The binder covers one patch of the target, a VOC domain-containing protein from bacteria. The patch is a run of β-strands, with oily and aromatic side chains exposed, bordered by a loop with both negative and positive charge. VOC, short for vicinal oxygen chelate, names a superfamily that includes many metal-dependent enzymes.

Everything here, structures and changes in binding alike, is predicted by computation; none of it has been measured.

Target sequence: MNARIGHLTYNVRAANLPFYTNLLTFLELPTIYADDTMVGVAGKGGESLWFGTDGKDLANDYDGPGVNHLAFATETQGEVDLAVEYLKAQGIHGLFGTPCHRPDFPGEEGETYYQVMFESPDRILFEIVYTGPKS

Starting binder, a 67-residue minibinder: MSEEELKEAQRKLRQLKQIVITAVVELKRAVGERKKEEFEEQLKRVKETPNSEDLIELFQDFLESLQ

Backbone model:
């Protein structure tokens, strides 16, 4: 078996679609489809991520069954800092004490796990994370 | 059909359209630029389709046309 993650689709509120489009543009994920009801982007591994507005208008609870969060991995520690500034400009603050380093997560000297976690307007939990040499 | 039943049917149609649009885009990515215009036309037809039965038929016909 040689499966890979193909795509993930989120349901979001139509009024909030611009939040996701703007975030995905900031993250520099290439758009593969967009209209006024949905957006799709490509990841570097050929997977895709979609946000559509066709769901029921129900509250999200990421502590329940389903997706807890989605993480976007960065190539550098500084890109997480840029994400923190982007989120701050949107009035969005990190959750759970983030941004922070989790040096115990890698278990190797000189390595880090550097993250920021935040909610969308639909209470979808995201993470932007760098793993690698601490700079 | 009640107002609630009509709203639910329309929501399901929109959901099916988004599933089909995603599938069409993934197929376009898999075959590259070879049939770009055919994929673009298919996306337009999907968005304009008025009911689920016609949408399923449209997509099945499209898949057959790719063979």
């Amino acid at each position: 078996m040689n499966a890979r993650i193909g795509h993930l689709t989120y349901n979001v509120r139509a009024a909030n679609l611009p939040f996701y489009t703007n975030l995905l543009t900031f993250l520099e994920l290439p758009t593969i489809y967009a209209d006024d009801t949905m957006v799709g982007v490509a990841g570097k591994g050929g997977e895709s991520l979609w946000f559509g507005t066709d769901g029921k208008d129900l509250a999200n609870d990421y502590d329940g069954p389903g997706v807890n969060h989605l993480a976007f991995a960065t190539e550098t520690q500084g890109e997480v800092d840029l994400a923190v500034e982007y989120l701050k400009a949107q009035g969005i603050h990190g959750l759970f004490g983030t941004p922070c380093h989790r040096p115990d997560f890698p278990g190797e000297e000189g390595e880090t796990y550097y993250q920021v976690m935040f909610e969308s307007p639909d209470r979808i939990l995201f993470e932007i994370v760098y793993t690698g040499p601490k700079s | 059909m009640s107002e609630e039943e009509l709203k639910e049917a329309q929501r399901k149609l929109r959901q099916l359209k988004q599933i089909v649009i995603t599938a069409v885009v993934e197929l376009k990515r898999a075959v590259g630029e070879r049939k770009k215009e055919e994929f673009e036309e298919q996306l337009k037809r999907v968005k304009e389709t008025p009911n689920s039965e016609d949408l399923i038929e449209l997509f099945q016909d499209f898949l057959e046309s790719l063979q």

The binder is a bundle of three helices. Helix 1 does most of the touching: its Ile21 and Val25 lie against the target's Tyr33, while Arg11, Gln15 and Gln18 face the loop around Asp54. Helix 2 adds Leu43, against Tyr33, and Lys47, which pairs with Asp35. Helix 3 makes no listed contact. Each mutant below is compared with the reference, the best design so far.

### Gln18 to Lys, Thr22 to Val

Both positions are on helix 1. Gln18 hydrogen-bonds to the backbone of the target's Thr37 and lies against Met38, Gly52 and Asp54. Thr22 sits on His7 and Trp50.

Predicted binding is stronger, and both mutations enter the reference. Lys18 now forms a salt bridge with Asp54 and a hydrogen bond to the backbone of Thr53, while Val22 keeps its predecessor's neighbors. The binder's Arg11 and Arg14 also settle against Asp54. A positive charge facing a negative one probably helps, though the two mutations are not separated.

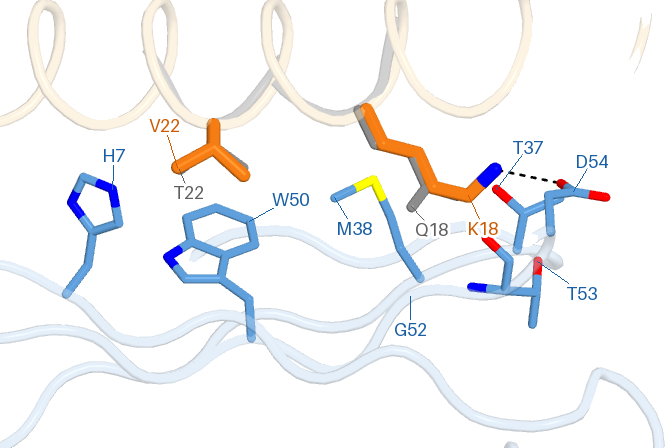
Gln18 to Lys and Thr22 to Val, old side chains gray and new ones orange, with target residues including His7, Trp50, Thr53 and Asp54 in blue. Here and below, any dashes link polar atoms that lie close in one sampled model; the text goes by what most predictions agree on, which may be fewer bonds.

### Arg11 to Gln, Arg14 to Ile, Lys47 to Leu

On helix 1, Arg11 hydrogen-bonds to the backbone of Asp54 and lies near Lys56, a like charge, while Arg14 forms a salt bridge with Asp54. On helix 2, Lys47 pairs with Asp35 and hydrogen-bonds to Tyr33.

The modelled interaction gets much weaker, so the reference stays. Gln11 keeps the hydrogen bond and Ile14 still touches Asp54, but Leu47 has almost no contact left. Three positive charges vanish near two target aspartates, a likely cost that cannot be divided among the mutations.

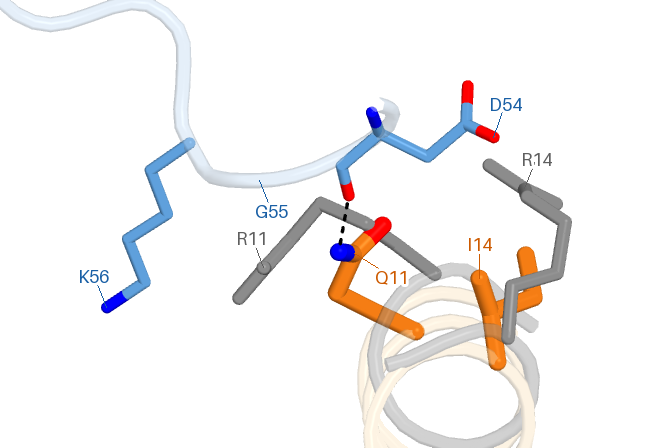
Arg11 to Gln and Arg14 to Ile, beside the target's Asp54, Gly55 and Lys56.

### Arg29 to His, Leu43 to Met

Arg29, late in helix 1, lies along Ile32 and hydrogen-bonds to the backbone of Gly46. Leu43, on helix 2, rests on Tyr33.

This pair is predicted to impair binding, and the reference is unchanged. Met43 still covers Tyr33, but His29 only grazes Ile32 and loses Gly46. Glu26 picks up a contact with His7. The shorter side chain at 29 is the likelier problem, though the pair was not split.

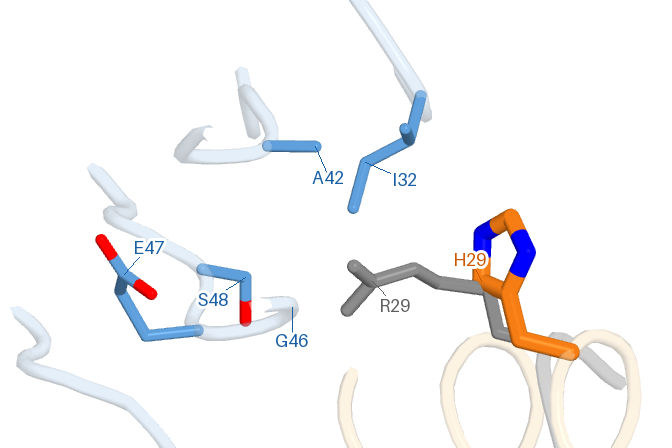
Arg29 to His, near the target's Ile32, Gly46 and Ser48.

### Lys18 to Gln, Thr49 to Val

Lys18 holds its salt bridge with Asp54 and its hydrogen bond to the backbone of Thr53, and also touches Thr37, Met38 and Gly52. Thr49, in the loop after helix 2, has no steady target contact.

Predicted binding is weaker; the reference stands. Gln18 keeps only Met38 and Asp54, and Arg11 loses its hold on Asp54. Val49 touches nothing, so the missing charge at 18 is the probable cause.

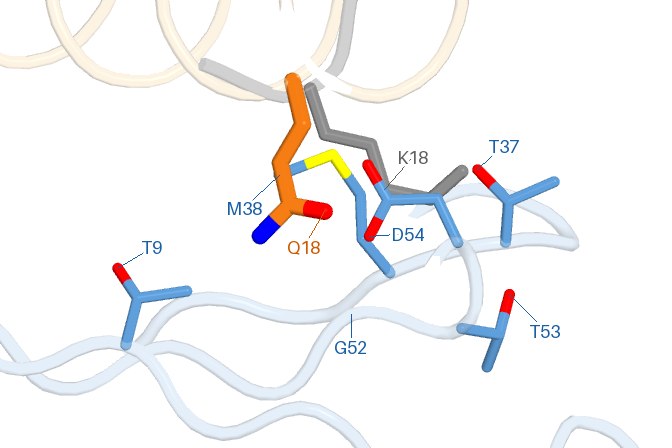
Lys18 to Gln, with the target's Met38, Thr53 and Asp54 among the residues drawn.

### Gln15 to Met, Arg29 to Ala

Gln15, in the first half of helix 1, hydrogen-bonds to Asn11 and to the backbones of Thr53 and Asp54. Arg29 has its contacts with Ile32 and Gly46.

Together these mutations are predicted to impair binding severely, and neither is kept. The model no longer places the binder with confidence, so no new contacts can be described. Neither Met nor Ala has a side chain suited to replacing the lost hydrogen bonds, which may be the reason.

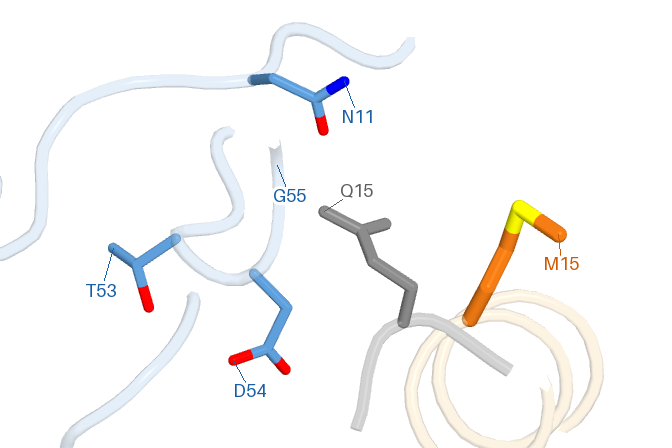
Gln15 to Met, with the target's Asn11, Thr53 and Asp54.

### Gln15 to Tyr, Arg29 to Lys

The same two positions change, with the same contacts at stake: Asn11, Thr53 and Asp54 for Gln15, Ile32 and Gly46 for Arg29.

The modelled interaction is far weaker, and the reference holds. Again the placement is too uncertain to read contacts from. Tyr is much bulkier than Gln and may not fit here, but Lys29 could share the blame even though it keeps the positive charge.

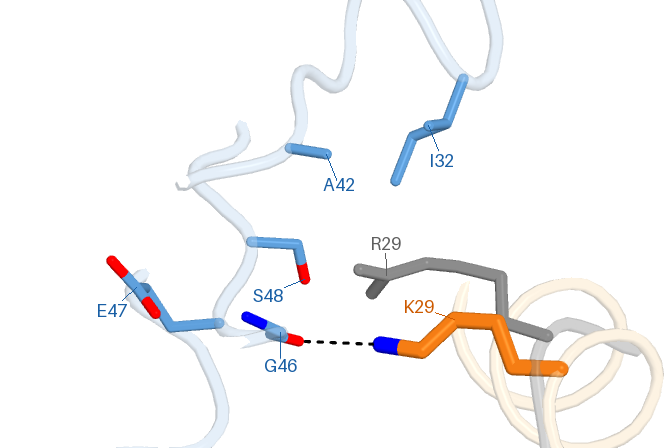
Arg29 to Lys, near the target's Ile32, Gly46 and Ser48.

### Glu33 to Asp, Val46 to Ile, Ser52 to Ile

These positions lie in the loop after helix 1, on helix 2 and at helix 3. None has a steady contact with the target.

Predicted binding is stronger, and all three mutations join the reference. The new residues do not touch the target either, so the contacts leave the gain unexplained. Any benefit would have to be indirect, and it belongs to the trio.

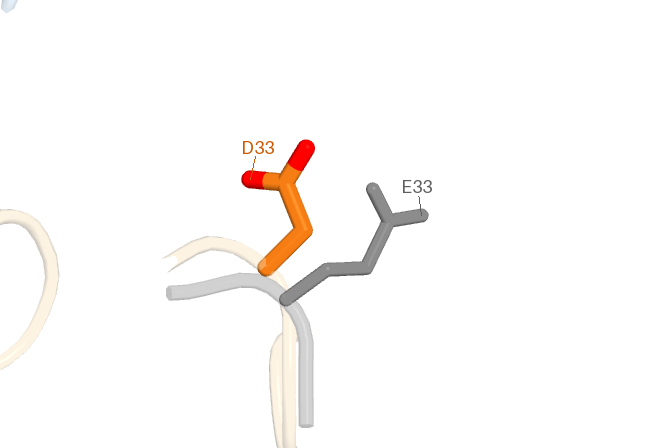
Glu33 to Asp, with no target residue close enough to draw.

### Arg11 to Glu, Gln15 to Asn, Glu26 to Ala

Arg11 and Gln15 both hold Asp54, and Gln15 also reaches Asn11 and Thr53. Glu26, further along helix 1, hydrogen-bonds to Ser48.

Predicted binding drops sharply; nothing is carried forward. There is no reliable pose from which to list new contacts. Glu11 puts a negative charge where Arg11 had met the negative Asp54, a plausible part of the loss, but three changes are tangled together.

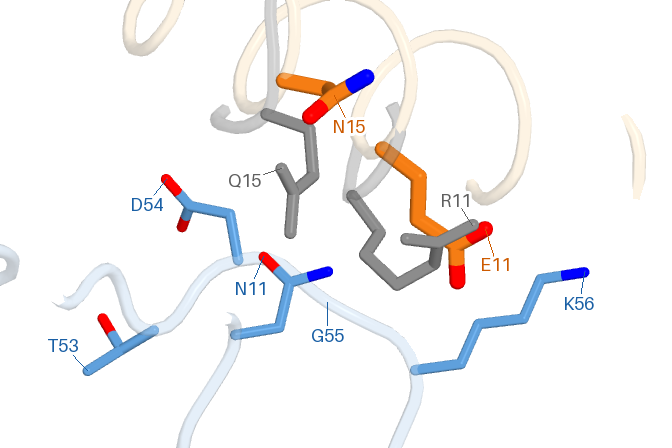
Arg11 to Glu and Gln15 to Asn, near the target's Asn11, Asp54 and Lys56.

### Arg11 to His, Val22 to Asp

Arg11 touches Asp54 and Lys56, with its hydrogen bond to the backbone of Asp54. Val22, at the middle of helix 1, sits on His7 and Trp50.

The pair is predicted to impair binding badly, leaving the reference as it was. The model gives no trustworthy placement. Asp22 would bring a charge to a spot where an oily side chain had rested on the aromatic Trp50, a likely penalty, though His11 may contribute.

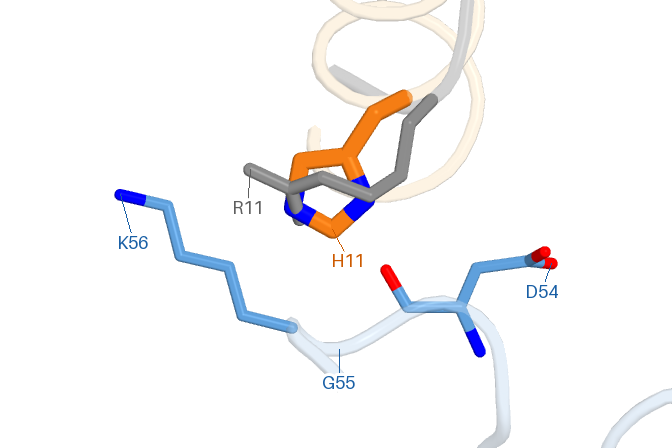
Arg11 to His, laid onto the earlier design's pose, with the target's Asp54, Gly55 and Lys56.

### Lys18 to Ser, Val31 to Tyr

Lys18 pairs with Asp54 and lies against Thr37, Met38, Gly52 and Thr53. Val31, near the end of helix 1, has no steady target contact.

The modelled interaction gets weaker, and the reference remains. Ser18 hydrogen-bonds to Asp54 and touches Met38, but the salt bridge is gone, and Gln15 loses Asn11 and Thr53. Tyr31 still contacts nothing, so the short, uncharged Ser is the likelier culprit.

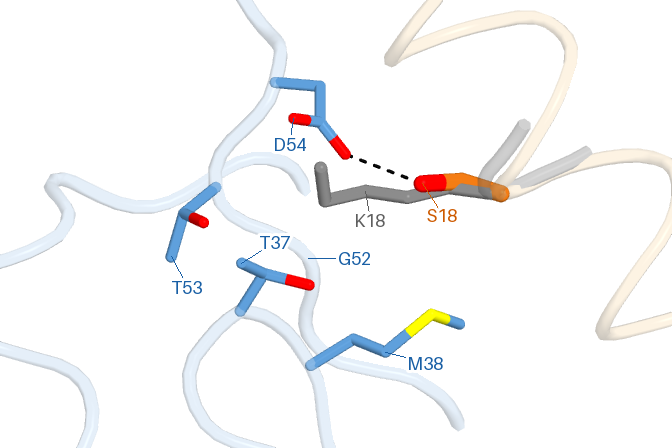
Lys18 to Ser, with the target's Thr37, Met38 and Asp54 among those drawn.

### Arg11 to Val, Gln15 to Arg, Arg29 to Tyr

All three are helix 1 contacts: Arg11 at Asp54 and Lys56, Gln15 at Asn11, Thr53 and Asp54, and Arg29 at Ile32 and Gly46.

Predicted binding is much weaker, so the reference carries on. Val11 hardly meets Asp54. Arg15 keeps Asp54 but loses Asn11 and Thr53, and Tyr29 stays on Ile32 without the Gly46 hydrogen bond. The lost hydrogen bonds probably matter, and all three positions give some up.

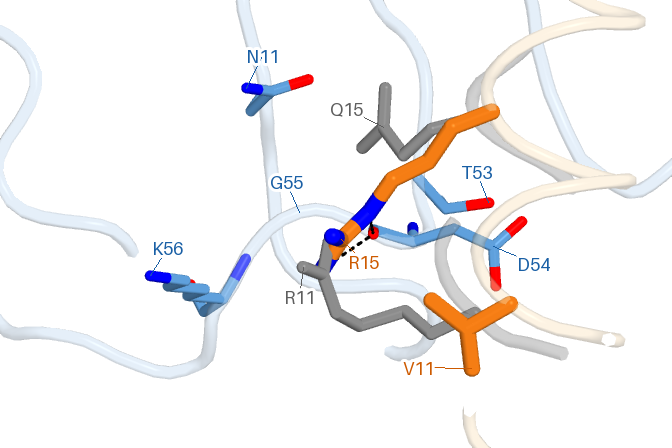
Arg11 to Val and Gln15 to Arg, around the target's Asn11, Thr53 and Asp54.

### Arg14 to Ile, Gln15 to Glu, Lys18 to Arg

These three line the Asp54 side of helix 1. Arg14 and Lys18 both form salt bridges with Asp54, and Gln15 hydrogen-bonds to its backbone.

The combination is predicted to impair binding strongly and is dropped. Arg18 keeps the salt bridge and gains a hydrogen bond to Asn11, but Ile14 scarcely meets Asp54, and Arg11 loses it. Glu15 now sits near Asp54, and this clash of negative charges is a likely contributor.

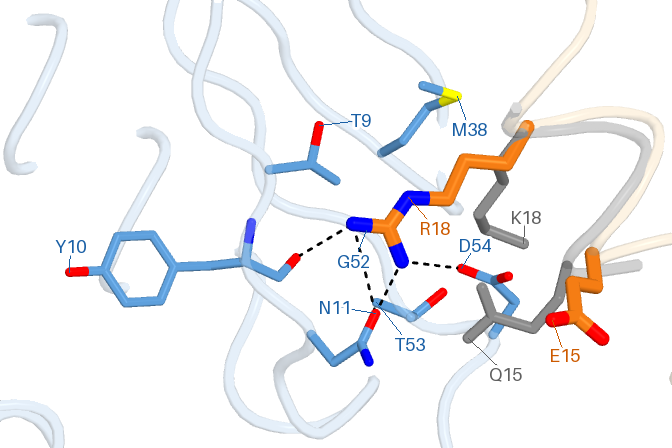
Gln15 to Glu and Lys18 to Arg, with the target's Asn11, Met38 and Asp54 among those drawn.

### Lys36 to Pro, Gln42 to Val

Both residues are on helix 2, Lys36 at its start, and neither has a steady target contact.

Predicted binding is stronger, and the two mutations become part of the reference. Pro36 and Val42 do not touch the target, so the contacts do not account for the gain. Proline is often tolerated at the start of a helix, which may be why it does no harm here.

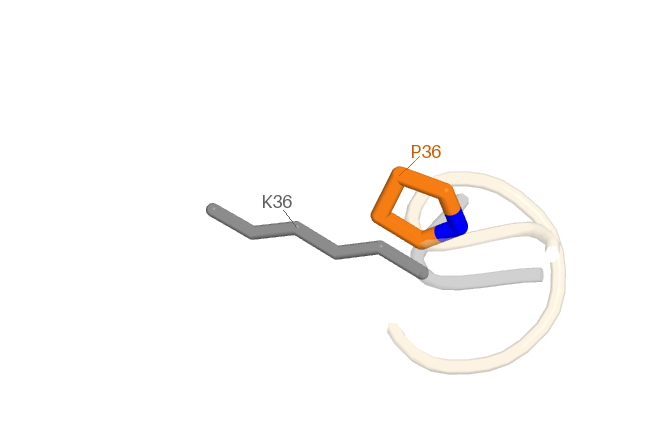
Lys36 to Pro, with no target residue close enough to draw.

### Leu27 to Ile, Glu38 to Gln, Gln60 to Asp

One change falls on each helix, all at positions without steady target contacts.

Predicted binding is essentially unchanged, and the reference is kept. The new residues make no target contacts either, in keeping with the flat result.

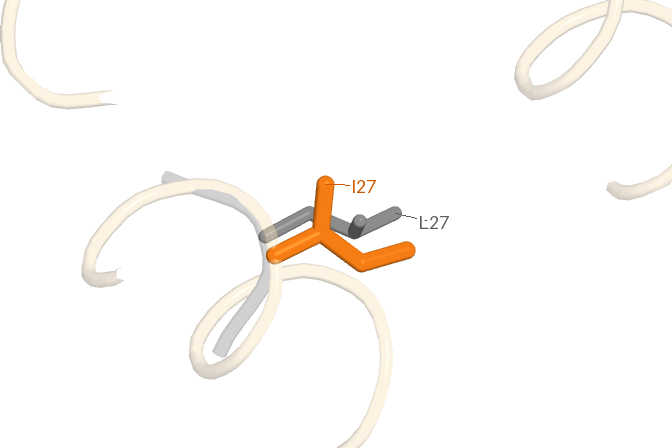
Leu27 to Ile, with no target residue close enough to draw.

### Lys35 to Pro, Gln60 to Asp

Lys35 is in the loop just before helix 2 and Gln60 is on helix 3. Neither steadily touches the target.

The modelled interaction stays about level, so neither mutation is adopted. Pro35 and Asp60 also remain clear of the target.

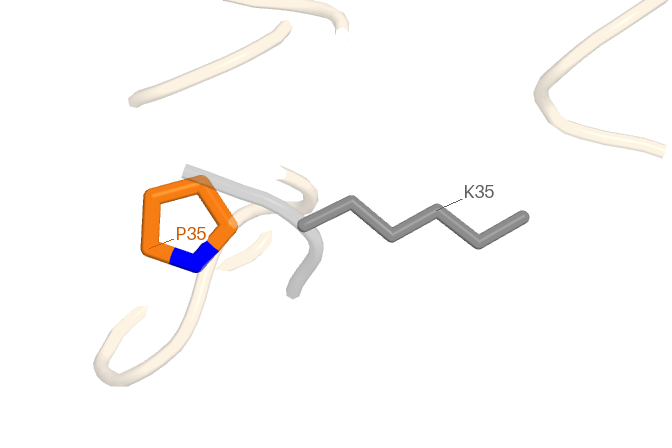
Lys35 to Pro, the old binder laid onto the new pose, with no target residue close enough to draw.

### Leu27 to Ile, Val31 to Tyr, Glu64 to Lys

Two positions on helix 1 and one on helix 3 change, all away from the target.

This mutant is predicted to bind about as well as the reference, which stays in place. No new contact appears, even with the larger Tyr31 or the reversed charge at 64.

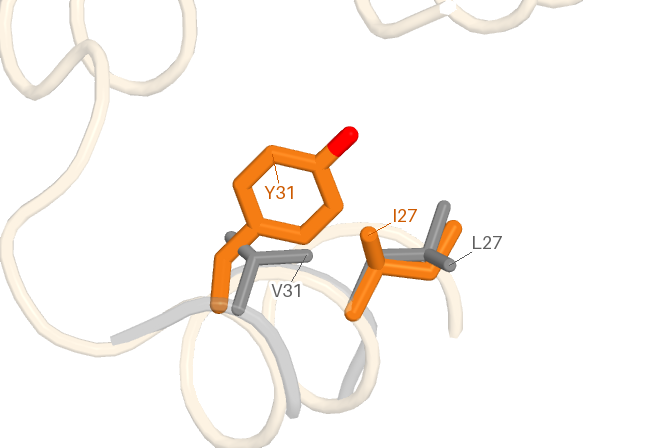
Leu27 to Ile and Val31 to Tyr, with no target residue close enough to draw.

### Val25 to Ala, Glu26 to Asp

Val25, at the center of the helix 1 contact, covers Ile32, Tyr33 and Trp50. Its neighbor Glu26 hydrogen-bonds to Ser48.

Predicted binding falls steeply, and the reference is retained. Ala25 touches only Trp50, whereas Asp26 keeps Ser48 and adds His7. Arg11 also loses Asp54. The smaller oily surface at 25 is the likelier cause, though the mutations come as a pair.

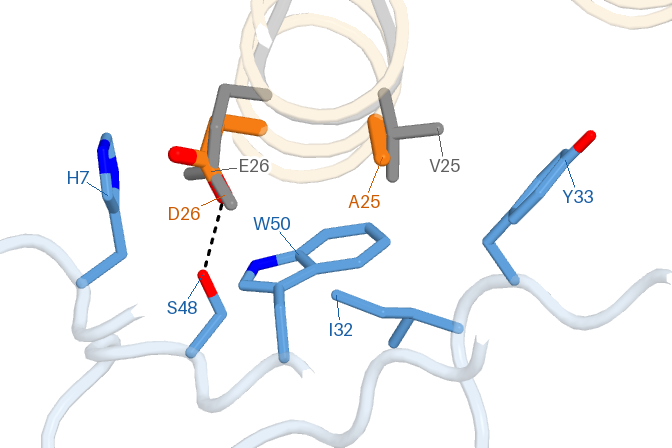
Val25 to Ala and Glu26 to Asp, among the target's His7, Ile32, Tyr33, Ser48 and Trp50.

### Ala9 to Ile, Leu27 to Ile

Both are helix 1 positions with no steady target contact.

The modelled interaction barely shifts, and the reference is unchanged. Neither Ile reaches the target, so the contacts offer no reason to expect a difference.

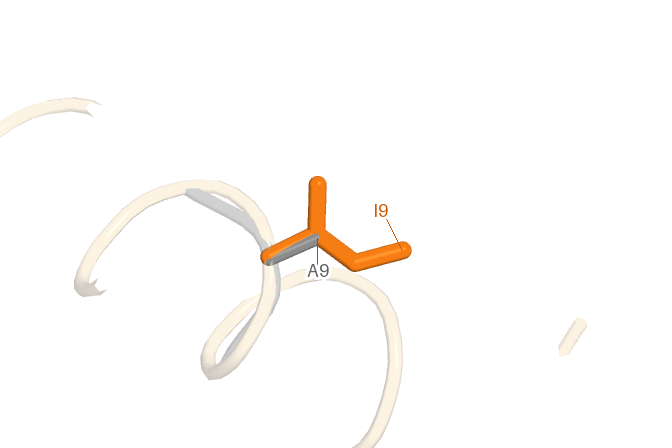
Ala9 to Ile, with no target residue close enough to draw.

### The final design

The best design is the mutant that added Pro36 and Val42. It also carries Lys18, Val22, Asp33, Ile46 and Ile52, and its predicted binding is far stronger than the starting binder's.

Final binder: MSEEELKEAQRKLRQLKKIVIVAVVELKRAVGDRKPEEFEEVLKRIKETPNIEDLIELFQDFLESLQ

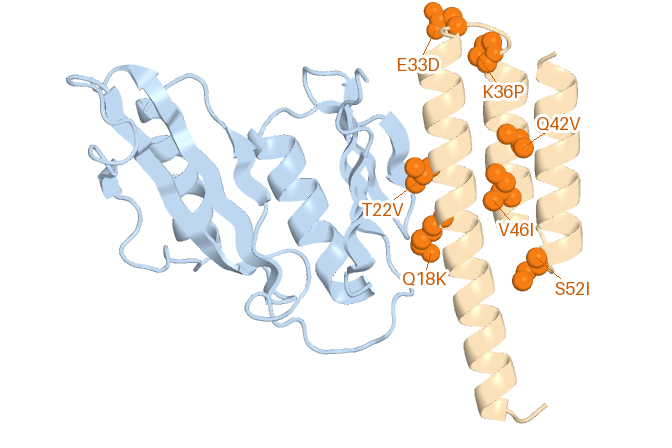
The whole final complex, target pale blue and binder pale orange, with side chains that differ from the start as orange spheres.

### What this target wants from a binder

The predictions favor a helix that presents positive charge to Asp54 and oily side chains to the strands. Position 18 is the clearest case: Lys is preferred, and Gln and Ser both do worse beside partners that touch nothing. Arg there was tried only alongside other disruptive changes, so it remains open.

Arg11, Arg14 and Gln15 complete the grip on the loop. Every mutant that changes them is predicted to be much weaker, but always in combination, so their separate weights are unknown. Gln15 seems to need a polar side chain of its own size; a negative charge facing Asp54 looks best avoided.

Against the strands, the predictions favor keeping Val22 and Val25 oily, with enough bulk at 25 to cover Ile32 and Tyr33. Ile21 was never varied. Arg29 is worth keeping for Ile32 and Gly46, and Lys47 for Asp35, though neither was tested alone. Glu26 and Leu43 make useful contacts, but their replacements were never isolated.

Away from the target, many changes are neutral, yet two sets improve the prediction without adding a contact. Such positions are worth exploring, with the reason for any gain left open.